The starting design was a 124-residue nanobody modelled against the quinol monooxygenase YgiN from Actinomycetes.

Target sequence: MTDGPSSEVLRVVATIPITAEGVAAAGAALAALAAASERDEEGCVGYEVFESTSAPGTFVTIEAWRSVDDMNAHMSTPHVAEAFGVLGPLLAGELGLHTLKPLA

Starting nanobody: EVQLVESGGGVVQPGRSLRLSCAASGFTLSDDHMHWVRQAPGKGLEWIGNIDSDGSIDYNPSLKSLVTISRDDSTNTLYLQMNSLRAEDTAIYYCARIHIGDVELYGAKVEFSWGKGTLVTVSS

Modelled complex:
């Protein structure tokens, strides 16, 4: 058996490049998304949002989910659909998503 | 190229029913997360519901008794059935796609597509 919840947790990083004009609106939308995810989804272990210091306008999420199924269910939630309605017109490039395998 | 085209909107009287369609091309509907969303004049976006790749459907609790989402895989078309329409249901209705591509060891691409919408006006 695993020794703790972190060994079963799916870790996810997303990168969200935003236009200079959209940074304030995108930040607000992502903050609301993070709060709703942690509040409303039992499978959400953590959901943090950052703006990159090395690539201004690129937002980064650091997420933890109880399972792949819980992350997939996240994409079916109202708060994700609402956030993407705001973020879509503001994207400056492709939205990337990385699911992470621990190496150590 | 991914396209989502909503249709079936128009002017209807209160109490009537209407079925909206979302014709998808460039991808297979059953592979992705599909949502219906609406925006009433001067309001923010309101989520209606979703159908997942395994066919599971979730609805906005405030609308659940009034709407039904379905999917026809043979025509690659998503549907929204709306019953007992009220003036407050006047809105532009959108279908939206969220696609998470095949996960490589270190990344996947997320694609987000939004249709142009179809206007429903509920008016006597």
């Amino acid at each position: 058996m695993t020794d703790g919840p972190s060994s079963e947790v799916l870790r996810v990083v997303a990168t969200i490049p935003i236009t200079a004009e959209g940074v304030a609106a995108a930040g607000a939308a992502l903050a609301a998304l993070a709060a709703a995810s942690e509040r409303d989804e039992e499978g959400c272990v953590g959901y943090e949002v950052f703006e990159s210091t090395s690539a201004p306008g690129t937002f980064v999420t650091i997420e933890a989910w109880r399972s792949v199924d819980d992350m997939n269910a996240h994409m079916s939630t109202p708060h994700v659909a609402e956030a993407f309605g705001v973020l879509g017109p503001l994207l400056a490039g492709e939205l990337g998503l990385h699911t992470l395998k621990p190496l150590a | 190229e991914v396209q989502l085209v909503e249709s079936g909107g128009g002017v209807v009287q209160p109490g009537r029913s209407l079925r909206l369609s979302c014709a998808a091309s460039g991808f297979t509907l059953s592979d992705d997360h599909m949502h219906w969303v609406r925006q009433a004049p001067g309001k923010g976006l309101e989520w209606i519901g979703n159908i997942d790749s395994d066919g599971s459907i979730d609805y906005n609790p405030s609308l659940k008794s009034l709407v039904t989402i379905s999917r026809d895989d043979s025509t690659n078309t998503l549907y929204l059935q709306m019953n007992s329409l009220r003036a407050e249901d006047t809105a532009i209705y959108y279908c939206a796609r969220i696609h998470i591509g095949d996960v490589e060891l270190y990344g996947a691409k997320v694609e987000f597509s939004w249709g142009k919408g179809t206007l429903v006006t509920v008016s006597s």

Every structure and outcome here is a computed prediction, and none was measured at the bench. Numbering runs sequentially along each chain, with no antibody scheme.

The nanobody sat across a mostly helical stretch of the target and a neighbouring strand. Its H33 and H35 (CDR1) and N50 (CDR2) gathered around target S76. In CDR3, I98, I100, V110 and F112 covered a hydrophobic surface that included target M71, M75 and F84, while framework residues L45, W47 and W114 rested against target P78 and G85. Each candidate was compared with the parent sequence, meaning the best design up to that point.

## Candidate 1: Y106Q

Y106Q came back essentially flat on predicted affinity. Neither the tyrosine nor the glutamine at this CDR3 position kept a steady hold on the target, so there was apparently little to lose by removing the ring. The parent sequence stayed as it was.

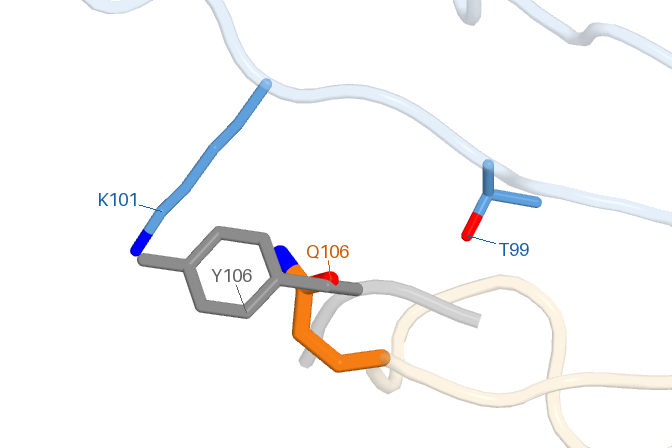
Y106Q near target T99 and K101, with the old binder laid onto the new pose, the old side chain in gray, the new one in orange and target residues in blue. In every panel, a dashed line is a polar contact in that particular model; the text follows the consensus of the predictions, so the two can differ.

## Candidate 2: K109R

When K109R was applied, binding was predicted to remain about the same. The CDR3 lysine had formed a salt bridge with target E94, whereas arginine only grazed E94 and L95. The bridge probably contributed little, as is common for ion pairs that compete with water. K109 was kept.

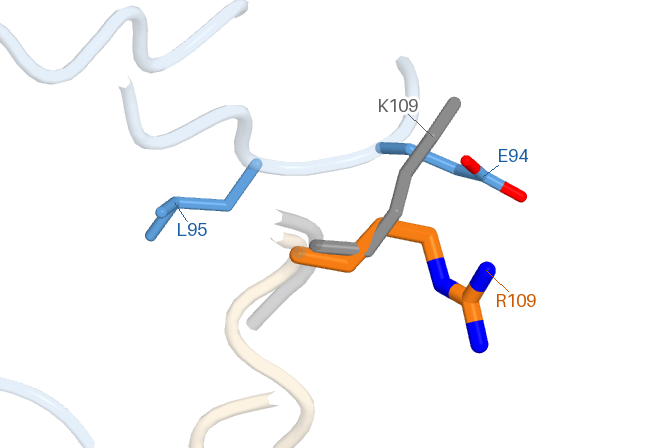
K109R beside target E94 and L95.

## Candidate 3: F112V

The F112V variant showed greatly reduced predicted binding and was dropped. In CDR3, F112 had lain against target F84 and G88, and with valine the binder could no longer be placed reliably. A glycine leaves room on a helix surface for a large ring, and valine was probably too short to fill that space.

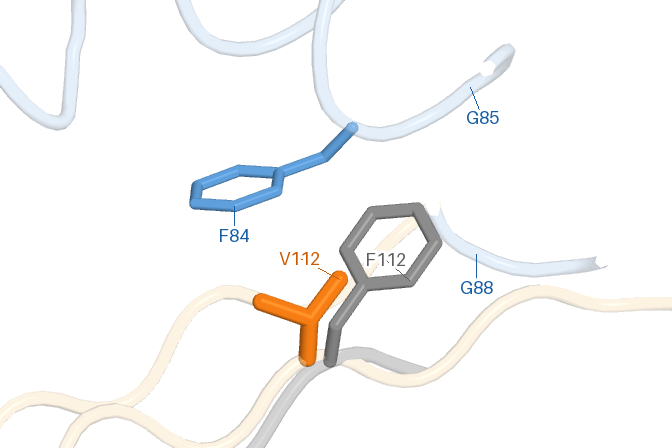
F112V with target F84, G85 and G88.

## Candidate 4: L105E and G107P

With L105E and G107P in CDR3, predicted affinity was roughly maintained. Binder L105 had only brushed target T99, and glutamate found no lasting partner. Proline skimmed target L97 and H98 much as glycine had. The salt bridge from binder K109 to target E94 also disappeared, again suggesting it was dispensable. Neither replacement was carried forward.

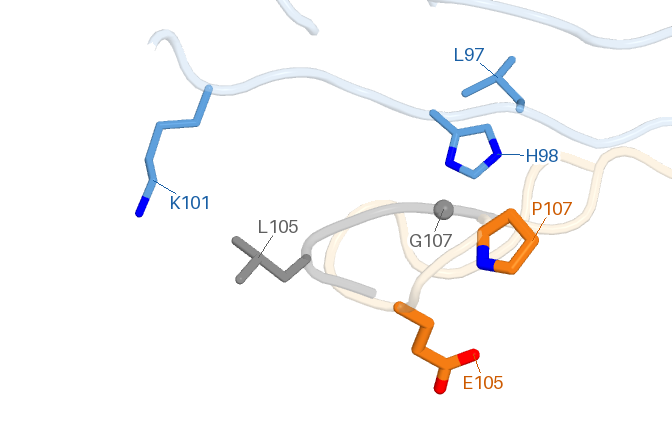
G107P and L105E near target L97, H98 and K101.

## Candidate 5: N50T and D52N

N50T with D52N sent predicted affinity down, and the pair was discarded. In CDR2, N50 had pressed against target S76 and hydrogen-bonded to it, while D52 had scarcely reached it. The variant's placement was uncertain. Threonine may have been too short to keep the bond, but the two replacements were not tested separately.

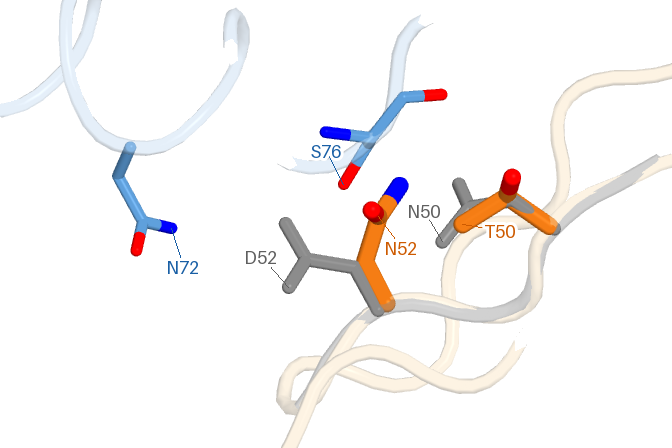
N50T and D52N near target N72 and S76, with the variant laid onto the earlier design's pose.

## Candidate 6: D52S and F112T

When D52S and F112T were applied, the grip on the target was expected to weaken. No dependable binding arrangement emerged, and the parent sequence stood. Binder D52 had made only glancing contact with target S76, so losing the ring against target F84 and G88 seemed the likelier cause, in line with F112V.

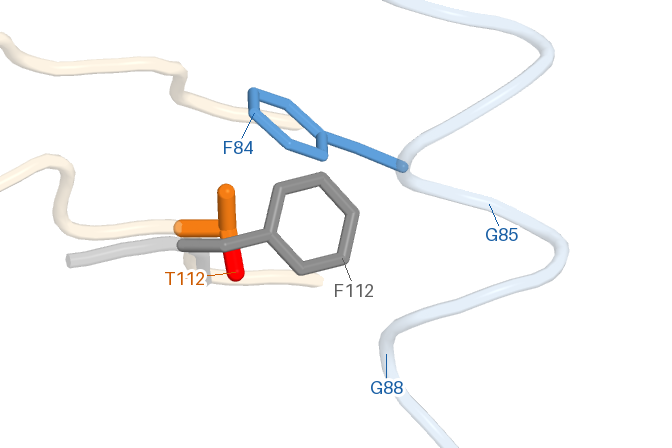
F112T with target F84, G85 and G88.

## Candidate 7: H35F and Y106S

The variant carrying H35F and Y106S showed reduced predicted binding and was set aside. Binder H35 had hydrogen-bonded to the backbone of target M75 and nestled against S76 and A81. Phenylalanine cannot make that bond, and Y106 had no stable contact to lose. That pointed toward H35F, although a double replacement with an unsettled pose could not prove it.

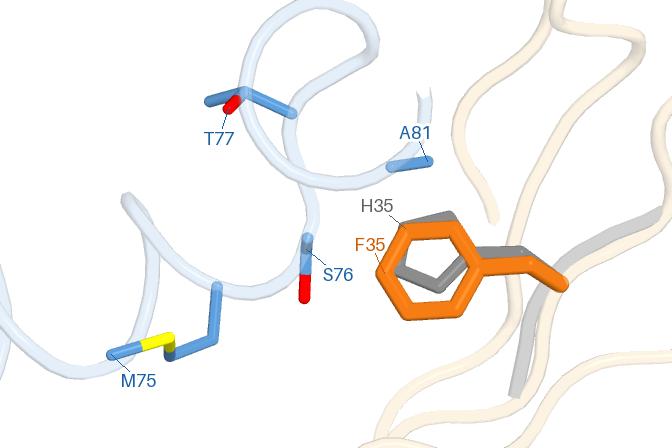
H35F near target M75, S76, T77 and A81, with the variant laid onto the earlier design's pose.

## Candidate 8: H33L and I100V

With H33L and I100V, predicted affinity worsened, and neither was kept. Binder H33 had hydrogen-bonded to target S76 and leaned on N72 and M75, while binder I100 had met target M71 and M75. The variant gave no trustworthy pose. Losing the polar ring, shortening the hydrophobic side chain, or both could have been responsible.

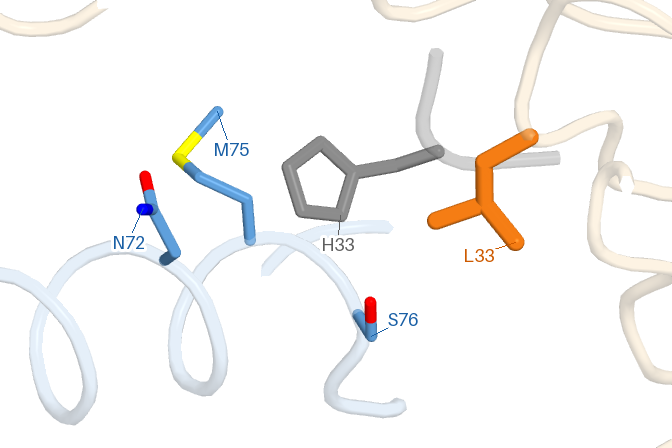
H33L with target N72, M75 and S76.

## Candidate 9: Y106W

Y106W moved predicted affinity up. Where tyrosine had made no consistent contact, tryptophan settled against target H98 and L100. Its larger ring system plausibly reached surface that neither tyrosine nor glutamine had engaged. This candidate became the parent sequence.

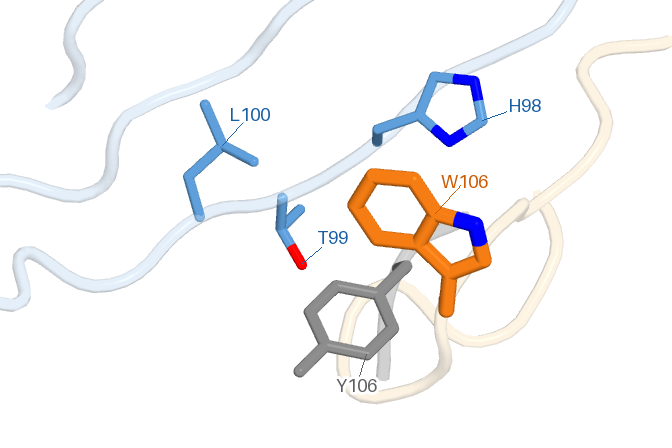
Y106W beside target H98, T99 and L100.

## Candidate 10: D52G and F112N

When D52G and F112N were applied, binding was predicted to weaken sharply. In the parent sequence, F112 lay against target F84 and L91, and D52 only just reached target S76. The variant could not be positioned with confidence and was dropped. A small polar amide probably suited that hydrophobic patch poorly, though the glycine may have added to the loss.

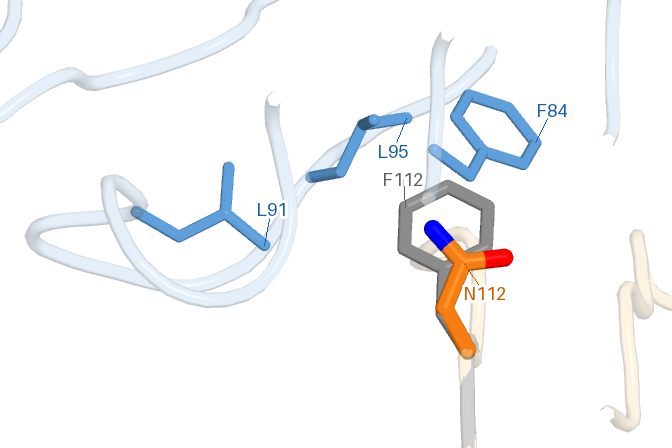
F112N near target F84, L91 and L95, with the variant laid onto the earlier design's pose.

## Candidate 11: I100L and W106F

The variant with I100L and W106F showed improved predicted binding and became the parent sequence. Binder I100 had been touching only target M75, whereas leucine spanned M71, N72 and M75. Phenylalanine at 106 gave up the tryptophan's contacts with target H98 and L100.

Elsewhere, binder W47 gained contact with target E82, and binder E104 with target V68. Binder A108 lost its backbone hydrogen bond to target L97, and binder V110 lost touch with target L95. The leucine's broader fit was a reasonable explanation for the net gain, but this candidate alone could not assign the credit.

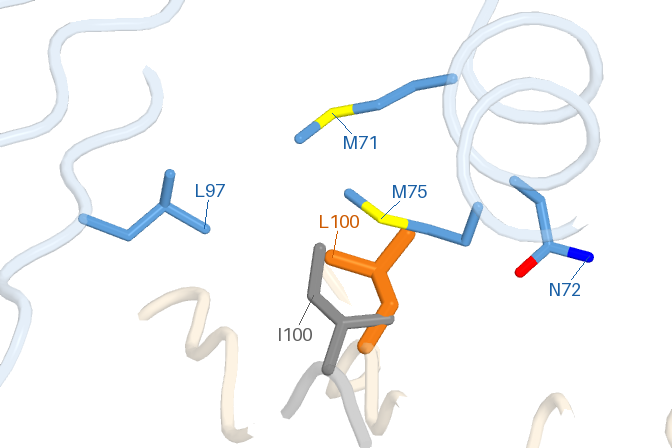
I100L with target M71, N72, M75 and L97.

## Candidate 12: L100D and F112N

L100D with F112N drove predicted affinity far down, leaving the parent sequence unchanged. Binder L100 had covered target M71, N72 and M75, and binder F112 had covered target F84, G88 and L91. No convincing pose remained. Burying charged or polar groups is costly, which probably counted against both replacements.

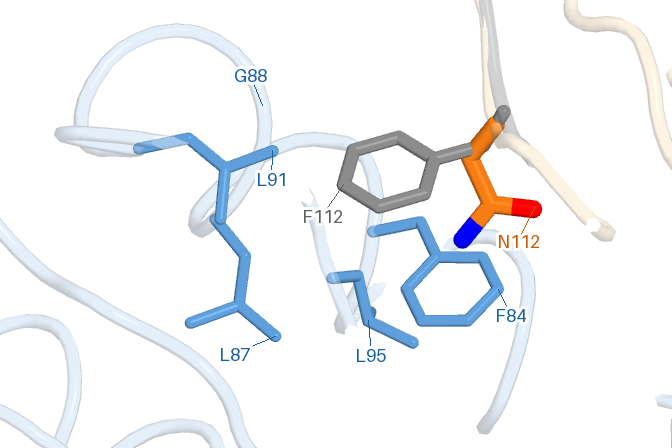
F112N near target F84, L87, G88, L91 and L95, with the variant laid onto the earlier design's pose.

## Candidate 13: D52R and V103L

When D52R and V103L were applied, binding was expected to strengthen, and both joined the parent sequence. Binder D52, which by then hydrogen-bonded to target S76, gave way to an arginine that rested against it. In CDR3, V103 had touched target L10, V68 and T99, and leucine exchanged L10 for M71.

Binder N50 lost its earlier contacts with target S76 and bonded to that residue's backbone instead, while binder V110 picked up target M75 and L95. Fuller coverage of the methionines may have helped, but neither replacement was isolated.

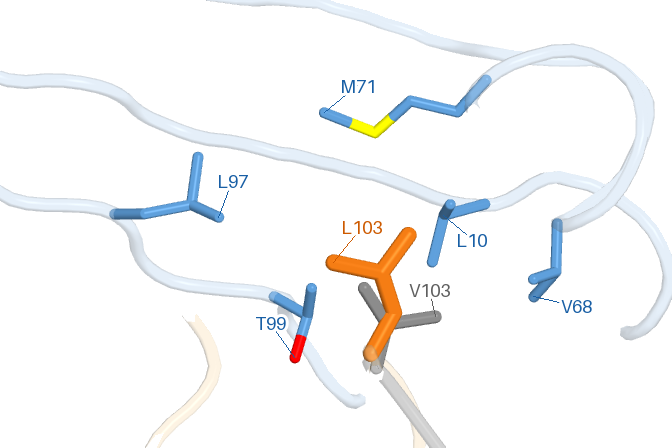
V103L among target L10, V68, M71, L97 and T99.

## Candidate 14: L100I

With L100I in the binder, predicted affinity worsened greatly, so leucine stayed. Isoleucine kept contact with target M75 but lost M71 and N72. Because the two side chains are isomers, the difference probably came from shape, with isoleucine branching closer to the backbone. This single replacement also supported leucine's part in candidate 11.

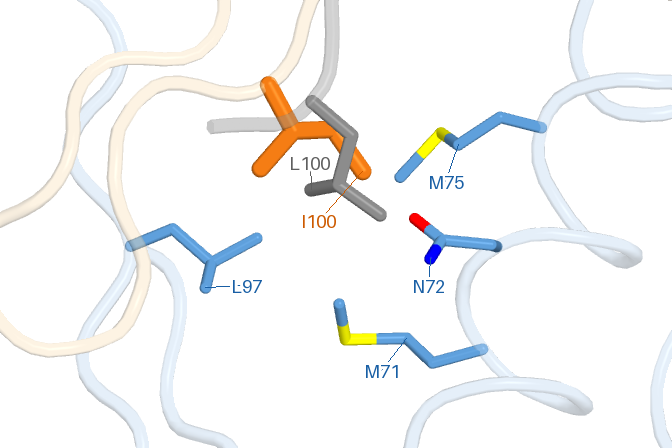
L100I with target M71, N72, M75 and L97.

## Candidate 15: H33L and V110L

The variant combining H33L and V110L showed much weaker predicted binding and was rejected. Binder H33 had hydrogen-bonded to target N72 and S76, whereas leucine merely sat against M75 and S76. At binder position 110, leucine kept target M75 but traded F84 and L95 for L97.

Binder R52 switched to a hydrogen bond with target S76, and binder L100 lost target M71. Both candidates containing H33L fared badly, which suggested that the histidine mattered, but each carried a second replacement.

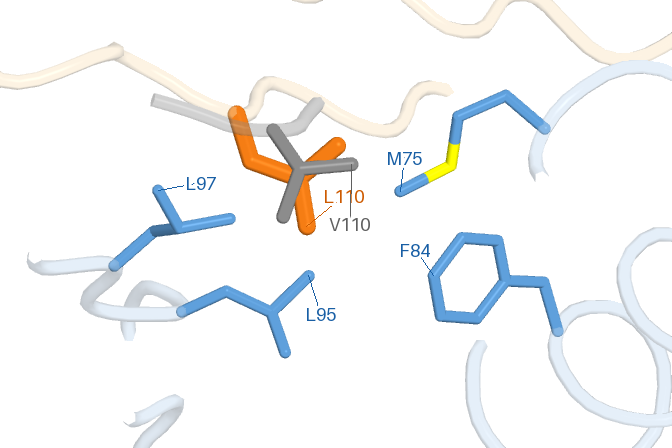
V110L with target M75, F84, L95 and L97.

## Candidate 16: L103E and A108S

With L103E and A108S, predicted affinity fell steeply, and neither was retained. Glutamate hydrogen-bonded to target T99 but gave up the leucine's packing against V68, M71 and T99. Binder A108 had only skirted target L97, while serine made a backbone-to-backbone hydrogen bond with it.

Binder F106 gained a backbone hydrogen bond to target H98, binder K109 regained its salt bridge to target E94, and binder L100 lost target N72. The added polar contacts apparently could not make up for the lost packing.

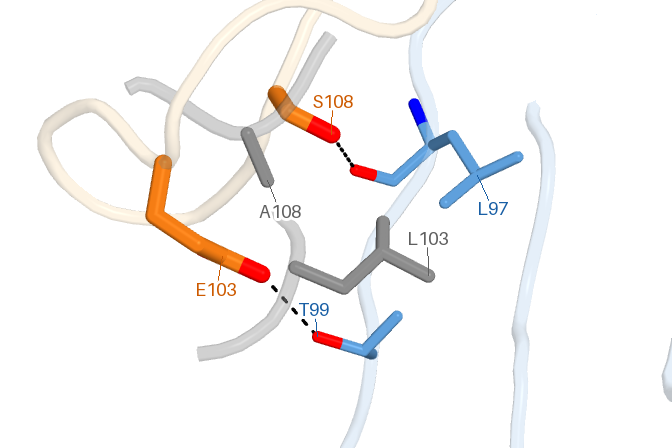
L103E and A108S near target L97 and T99, with the old binder laid onto the new pose.

## The resulting design

The best design overall was candidate 13, which differed from the start by D52R, I100L, V103L and Y106F. It was predicted to bind far better than the starting nanobody, and its interface was modelled with confidence.

Final sequence: EVQLVESGGGVVQPGRSLRLSCAASGFTLSDDHMHWVRQAPGKGLEWIGNIRSDGSIDYNPSLKSLVTISRDDSTNTLYLQMNSLRAEDTAIYYCARIHLGDLELFGAKVEFSWGKGTLVTVSS

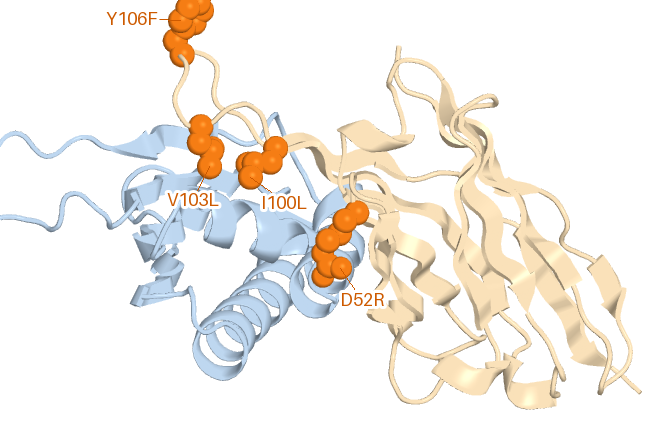
The whole final complex, with the target in pale blue, the binder in pale orange and side chains that differ from the start as orange spheres.

The predictions favored well-fitted hydrophobic side chains in CDR3. The clearest cases were phenylalanine at binder position 112, against target F84, G88 and L91, and leucine at binder position 100, across target M71, N72 and M75. Paired replacements gave softer support for binder L103 near target V68 and M71, and for binder V110 near target F84 and L95. Binder I98 and the framework contacts were never varied.

Around target S76, the predictions favored keeping the hydrogen-bonding side chains of binder H33, H35 and N50, with arginine accommodated at 52, though all of that evidence came from pairs. Tryptophan helped at binder position 106 but was not required, and positions 105, 107 and 109 tolerated the replacements tried.

On these predictions, the things to avoid were small or polar residues at binder position 112, beta-branched or charged ones at 100, and giving up hydrophobic packing at 103 in exchange for polar contacts along the target strand.